# Substitutions in a nanobody against a DUF4054 domain-containing protein

The target is a DUF4054 domain-containing protein from Oscillospiraceae.

Target sequence: MSLKNVTDRFLMLSGLGESDLKRWTPLCRDSLEYIESRLKNKDNSNENVCRISSAAAALAYYSYCLTTGTSGNPKRFKAGDIEIEQDYTQLTESAKALWLCEKEKISDLLKEEGFYFGRIIT

Starting nanobody: EVQLVESGGGLVQAGGSLRLFCAASGFTVSNHNMAWLRQAPGKRREWVALILRDGSTYYADSVKDRFTISRDNAKNTVSLQMNSLKPEDTAIYFCARFGGPRNFLWGQGTQVTVSS

Structure prediction before any mutation:
């Protein structure tokens, strides 16, 4: 149930479709399990479950951007009057910002050890 | 043609307010995650505010409680209301659409200058 909330939000963040879930559900699961292992309490209200799921989705999205960004080069090109810039560095930094905001929003639910250094999983 | 065009920038006194607008064409803003970023002289581009497809909003600590991102689905625009402006808010402000690498798009920007 919580995993479905994470995968739904991950698709919203990434712009991927349901056909991509088989490939990326393991990343979403790992991100959720990472956060859950660091929670003060295992029994959480519906509001807290939503916040936890949102943070897990943001972590999964950041991990996804790192995986896809490290495999490609930044690109620049023009389309009409607006420069369309495909920049993996900027995308990855934006995804990191989102994750850090979401992490801060659940900081009241997390153990006081202060940080999560887990590997970013492909 | 898919594009974003920012407007509403200008010169304003410290403590004042401005409202920026981002007009989208070629796609519907409510179907995408949208952002405002800014680049001050000599600095790297930084994020300012996000509005996700589901309506959730996020702000950088430096602008929290002063700036408000919103969208107007009828006009297909995203806006940034900027209150209590400070000289350090001086920058070129960019509207962006984000998601995966192929969905990233931004406009040419609008200048905001805050004088003391």
């Amino acid at each position: 149930m919580s995993l479905k909330n994470v995968t739904d939000r991950f698709l919203m963040l990434s712009g991927l479709g349901e056909s991509d879930l088989k490939r990326w559900t393991p990343l979403c699961r790992d991100s959720l399990e990472y956060i859950e292992s660091r929670l003060k309490n295992k029994d959480n209200s519906n509001e807290n479950v939503c916040r936890i799921s949102s943070a897990a989705a943001a972590l999964a999205y950041y991990s996804y951007c790192l995986t896809t960004g490290t495999s490609g080069n930044p690109k620049r090109f023009k389309a009409g009057d607006i420069e369309i810039e495909q920049d993996y560095t900027q995308l990855t930094e934006s995804a990191k910002a989102l994750w850090l905001c979401e992490k801060e929003k659940i900081s009241d639910l997390l153990k006081e050890e202060g940080f999560y250094f887990g590997r970013i999983i492909t | 043609e898919v594009q974003l065009v920012e407007s509403g920038g200008g010169l304003v006194q410290a403590g004042g307010s401005l409202r920026l607008f981002c007009a989208a064409s070629g796609f519907t803003v409510s179907n995408h995650n949208m952002a405002w970023l800014r680049q001050a002289p000599g600095k790297r581009r930084e994020w300012v505010a996000l509005i996700l497809r589901d309506g959730s909003t996020y702000y950088a600590d430096s602008v929290k409680d002063r700036f408000t991102i919103s969208r107007d689905n009828a006009k297909n625009t995203v806006s940034l209301q900027m209150n209590s402006l400070k000289p350090e808010d001086t920058a070129i402000y960019f509207c962006a659409r984000f998601g995966g690498p192929r969905n990233f798009l931004w406009g040419q920007g609008t200048q905001v200058t805050v004088s003391s």

All structures and binding effects described here are computed, and none has been measured.

## Step 1: L52I

L52I is predicted to improve affinity for the target. Binder Leu52 (numbered sequentially along the chain) sits in CDR2, against target Met12 and Leu13. Isoleucine keeps both contacts and adds target Leu98, so its branching probably suits this hydrophobic patch. Binder Pro101 also gains contact with target Tyr64 and Thr68. This variant becomes the working design.

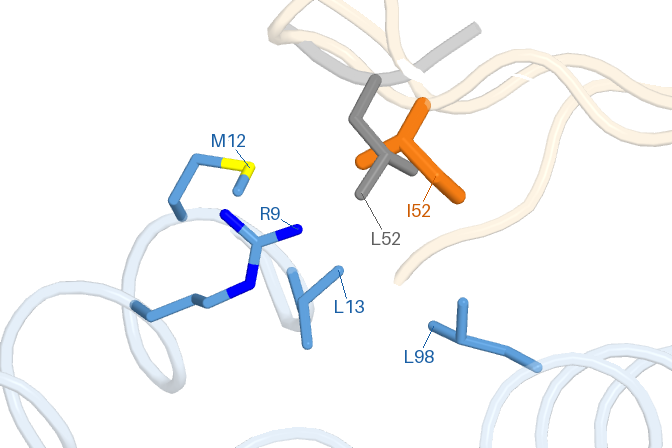
L52I with target Met12, Leu13 and Leu98, showing the old side chain in gray, the new one in orange and target residues in blue. The close-ups each come from a single predicted structure, whose polar contacts are dashed; the text follows the consensus of the predictions, so the two can differ.

## Step 2: G99N

The predicted affinity of the G99N variant comes out far behind the working design's. In CDR3, binder Gly99 hydrogen-bonds through its backbone to target Tyr61. With asparagine, the complex cannot be modelled reliably. The loop may need glycine's small size or backbone freedom, and Gly99 stays.

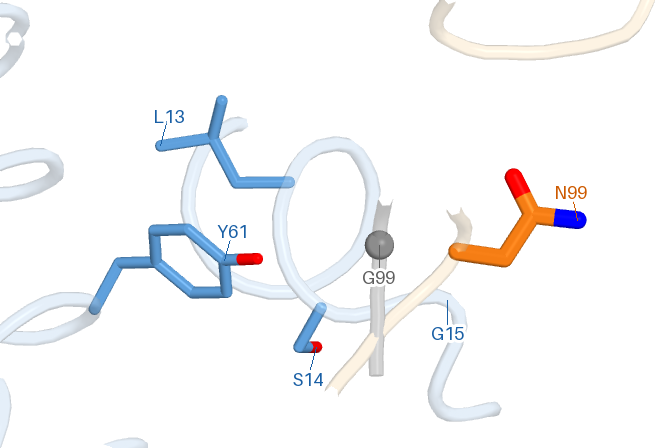
G99N with target Leu13, Ser14, Gly15 and Tyr61.

## Step 3: Y58A

Following Y58A, the nanobody is expected to bind much more weakly. The binder's Tyr58, in CDR2, rests against target Leu98, Cys101 and Glu102, and hydrogen-bonds to that glutamate. Alanine has neither ring nor hydroxyl, which plausibly explains why no dependable binding arrangement emerges. Tyrosine is retained.

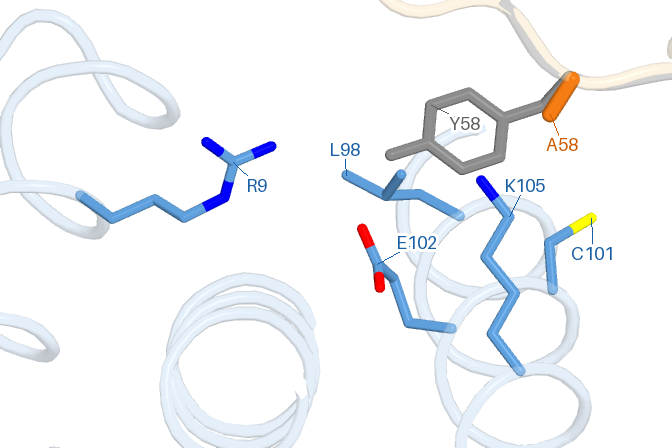
Y58A laid onto the earlier design's pose, with target Leu98, Cys101 and Glu102.

## Step 4: F98W

In silico, F98W should raise affinity substantially. Binder Phe98, in CDR3, contacts target Tyr61, Leu91 and Ser94. Tryptophan lies against Gln90 and Leu91 and hydrogen-bonds to Ser94, suggesting that a larger ring with an NH donor suits this partly polar surface.

The nanobody also shifts. Its Arg45 forms a salt bridge with target Asp87, its Trp47 backbone hydrogen-bonds to Gln90, and its Asn33 gains a hydrogen bond to the Met12 backbone. Binder Leu37 and Arg45 lose contact with Gln90, and Leu50 loses its packing with target Leu98. F98W joins L52I in the working design.

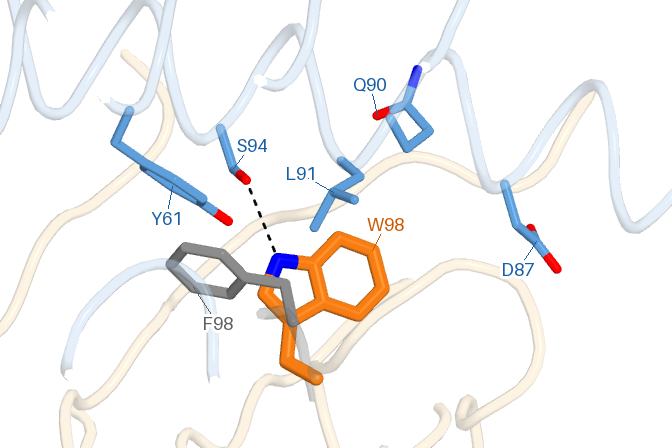
F98W with target Tyr61, Gln90, Leu91 and Ser94.

## Step 5: R102W

R102W sharply weakens predicted affinity. Binder Arg102, in CDR3, only grazes target Arg76 and Phe77, yet with tryptophan the nanobody's placement becomes uncertain. Such slight contacts do not explain the loss. The substitution is dropped.

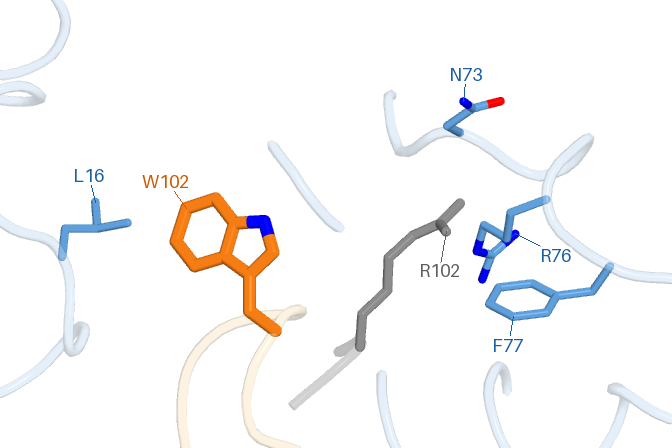
R102W laid onto the earlier design's pose, with target Arg76 and Phe77.

## Step 6: W98V

Set against the working design, the W98V variant falls far behind in computed affinity, and it has no reliable docked structure. Valine is probably too short to replace binder Trp98 against target Gln90 and Leu91, and its side chain cannot hydrogen-bond to Ser94. Trp98 remains.

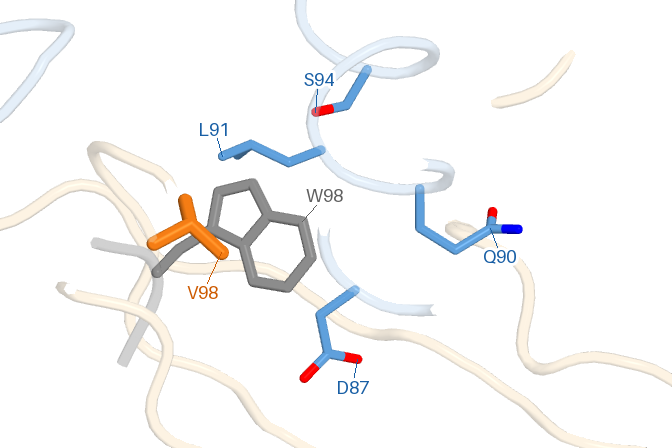
W98V with target Gln90, Leu91 and Ser94.

## Step 7: P101M

After P101M, modelled binding is much weaker. Binder Pro101, in CDR3, leans on target Tyr88. Methionine keeps that contact and adds Tyr64, while binder Trp47 loses touch with target Glu93. The extra contact may count for less than proline's ability to stiffen the loop. Proline stays.

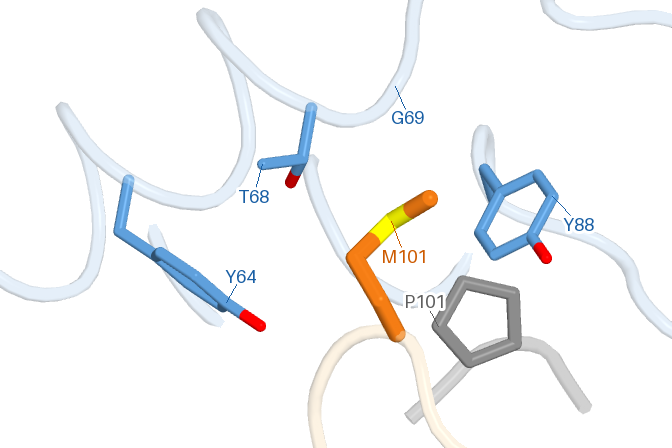
P101M with target Tyr64 and Tyr88, the old binder laid onto the new pose.

## Step 8: Y58F

By computation, Y58F should lower affinity steeply, and the binding mode is left unresolved. Phenylalanine preserves the ring that meets target Leu98 and Cys101 but lacks the hydroxyl that bonds to Glu102. Since nothing else differs, that hydrogen bond looks important. The working design keeps Tyr58.

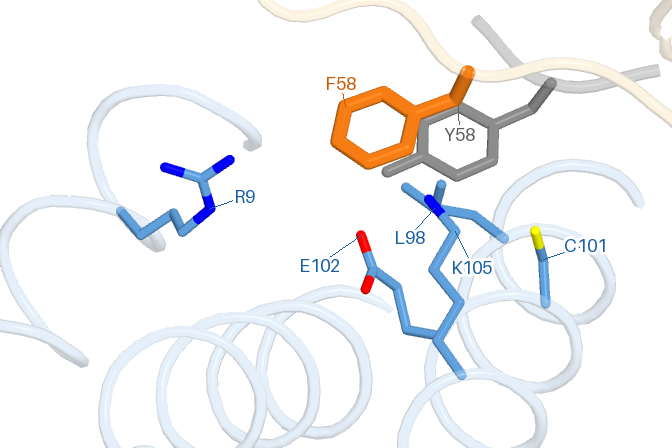
Y58F with target Leu98, Cys101 and Glu102.

## Step 9: L50I

L50I is predicted to weaken affinity greatly. Binder Leu50, in CDR2, just brushes target Ser94 and Leu98, and isoleucine makes no lasting contact. The nanobody shifts, bringing its Leu37 against target Gln90. These small changes do not account for the loss, though branching near the backbone may disturb the binder's own packing. Leu50 is kept.

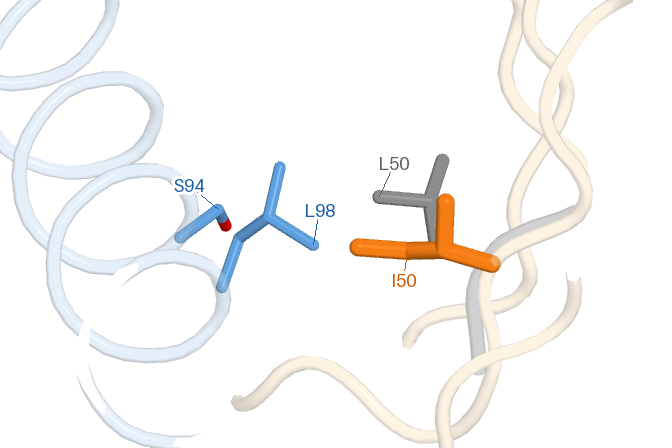
L50I with target Ser94 and Leu98.

## Step 10: S56G

The S56G variant trails the working design by a wide margin in predicted affinity. Binder Ser56, in CDR2, makes only glancing contact with target Arg9, and glycine makes none consistently. Elsewhere, binder Arg45 loses its salt bridge to Asp87 and Ile52 loses Met12. A more flexible loop could be responsible. Serine stays.

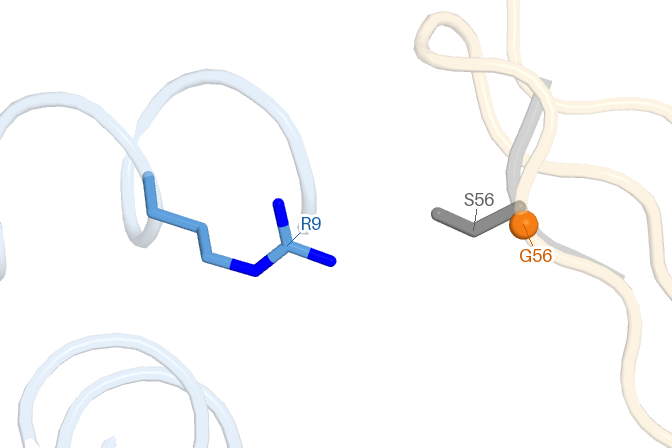
S56G with target Arg9.

## Step 11: N33D

With N33D, the nanobody is expected to bind far more weakly, and no trustworthy complex emerges. Binder Asn33, in CDR1, hydrogen-bonds to the backbone of target Met12 and Leu13. Aspartate has a similar shape but is charged and lacks the amide donor, probably making it a poor partner for backbone carbonyls. Asn33 is retained.

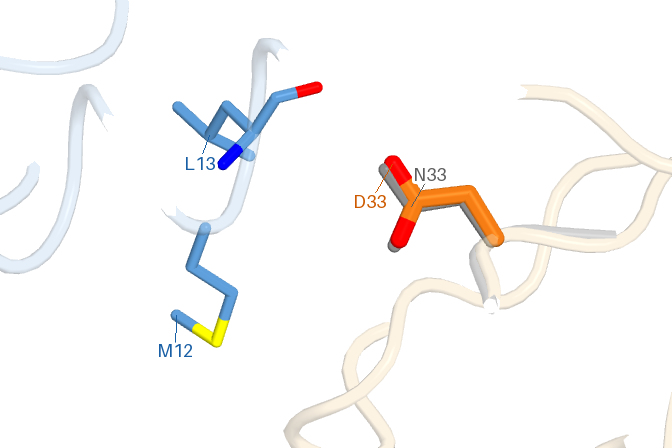
N33D laid onto the earlier design's pose, with target Met12 and Leu13.

## Step 12: R102L

In silico, R102L should reduce affinity severely. Like tryptophan, leucine leaves the complex poorly defined, which the binder arginine's faint contacts with target Arg76 and Phe77 cannot explain. Both replacements are hydrophobic, so this position may prefer a charged or polar side chain. Arg102 remains.

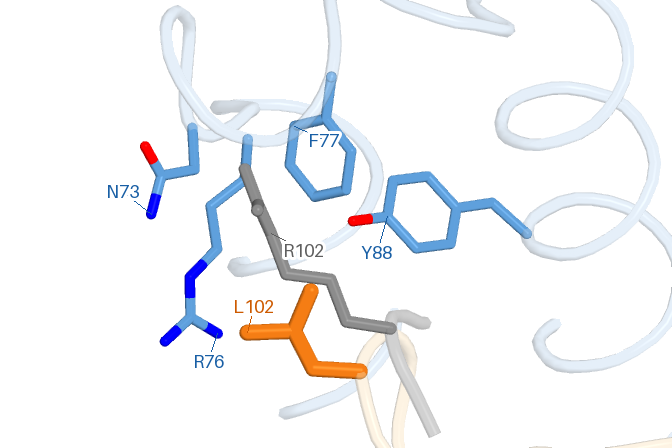
R102L with target Asn73, Arg76, Phe77 and Tyr88.

## Step 13: Y58Q

Y58Q greatly weakens computed affinity and yields no convincing placement. Glutamine can donate hydrogen bonds, but it probably cannot reach target Glu102 as tyrosine does while also covering Leu98 and Cys101. The substitution is discarded.

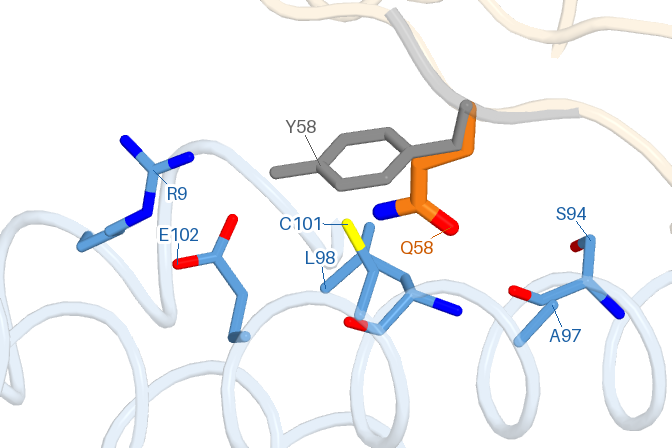
Y58Q laid onto the earlier design's pose, with target Leu98, Cys101 and Glu102.

## Step 14: G100N

The predicted affinity of the G100N variant comes out ahead of the working design's. Binder Gly100, in CDR3, has no persistent target contact at this stage. Asparagine hydrogen-bonds to the backbone of target Ser14 and rests against Tyr64, so a small amide seems to fill unused space well. Binder Arg44 also gains contact with target Gln86, and Pro101 with Leu91. G100N is carried forward.

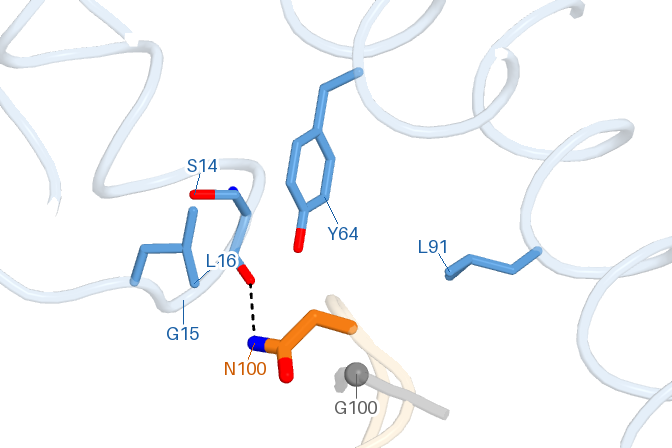
G100N with target Ser14, Tyr64 and Leu91.

## Step 15: G99V

Following G99V, predicted binding is much weaker. The backbone hydrogen bond from binder Gly99 to target Tyr61 disappears, and valine finds no stable contact. The nanobody shifts, separating its Arg44 from target Gln86, and its Arg45 and Trp106 from Asp87. With polar and hydrophobic replacements both faring badly, there may be no room for a side chain. Glycine stays.

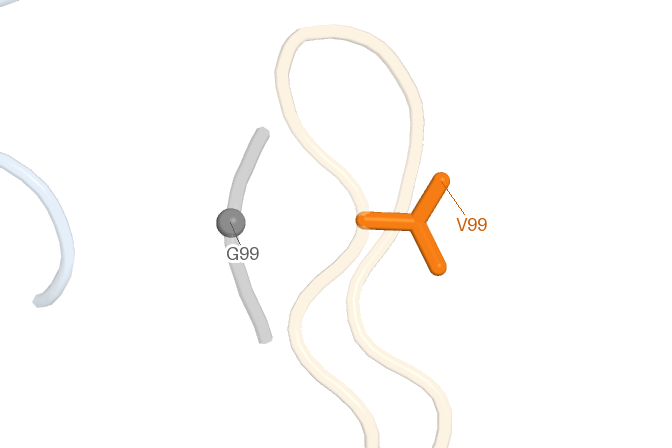
G99V with the old binder laid onto the new pose and no target residue near enough to draw.

## Step 16: D54H

According to the modelling, D54H should lower affinity drastically, and the docking becomes unreliable. Binder Asp54, in CDR2, forms a salt bridge with target Arg9 and touches Met12. Histidine is bulkier and lacks the negative charge, so losing the ion pair is a likely cause. Asp54 is kept.

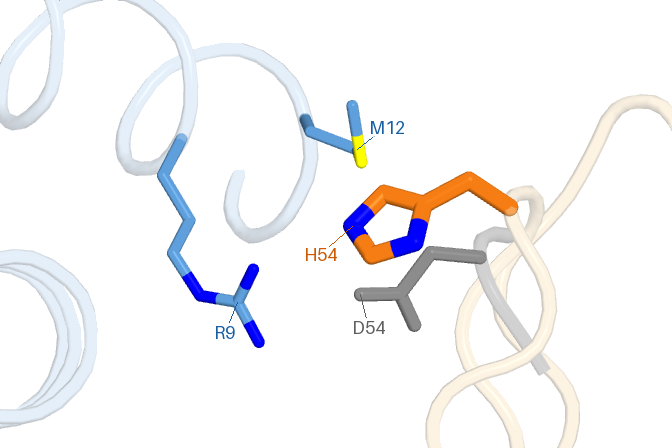
D54H with target Arg9 and Met12.

## Step 17: Y58D

Y58D is predicted to weaken affinity considerably. Binder Tyr58's contacts with target Leu98, Cys101 and Glu102 give way to a different binding arrangement, in which the aspartate forms a salt bridge with target Arg23. At the original site, aspartate would offer no ring and might repel Glu102. Tyrosine stays.

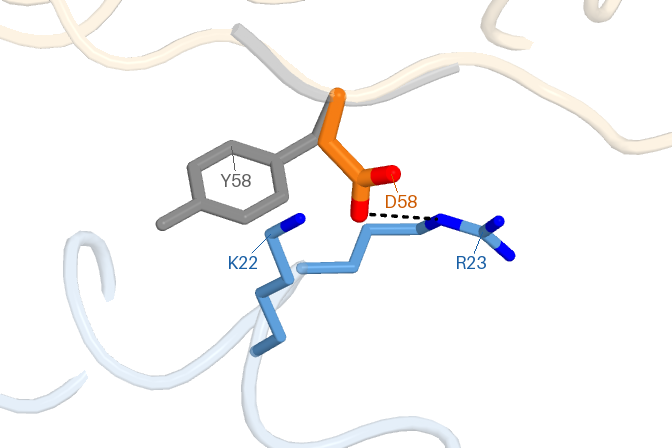
Y58D with target Lys22 and Arg23, the old binder laid onto the new pose.

## The resulting design

The best design overall carries L52I, F98W and G100N. Its predicted affinity is far better than the starting nanobody's, and its interface is modelled with confidence.

Final nanobody: EVQLVESGGGLVQAGGSLRLFCAASGFTVSNHNMAWLRQAPGKRREWVALIIRDGSTYYADSVKDRFTISRDNAKNTVSLQMNSLKPEDTAIYFCARWGNPRNFLWGQGTQVTVSS

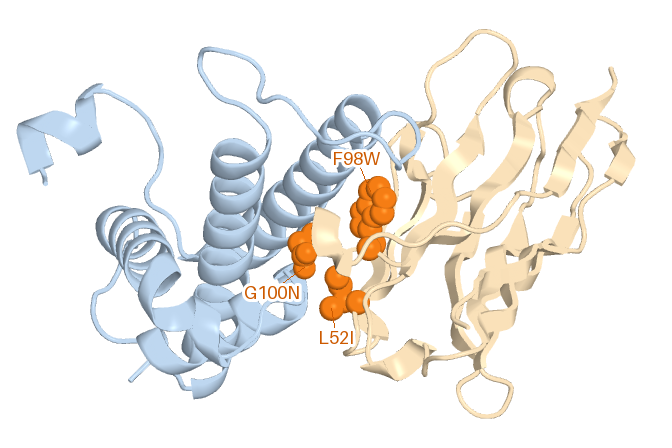
The final complex, with the target pale blue, the binder pale orange and side chains that differ from the start as orange spheres.

## What this target wants from a binder

The predictions favor a binder that combines hydrophobic packing with well-placed polar groups on a mostly helical surface. Around target Arg9, Met12 and Leu13, they favor an amide at binder position 33, isoleucine at 52 and a negative charge at 54. Position 58 appears to need both the ring and the hydroxyl of tyrosine to engage target Leu98, Cys101 and Glu102.

In CDR3, they favor tryptophan at 98 for target Gln90, Leu91 and Ser94, glycine at 99 for Tyr61, asparagine at 100 for Ser14 and Tyr64, and proline at 101 for Tyr88 and Leu91. Framework residues Arg44, Arg45, Trp47 and Trp106 also contact the target between Gln86 and Ala97, though none was varied.

The models argue against a small side chain at binder position 98, any side chain at 99 and hydrophobic replacements at 102. They also favor keeping Leu50, Ser56 and Arg102, since light contact with the target does not make a residue safe to change.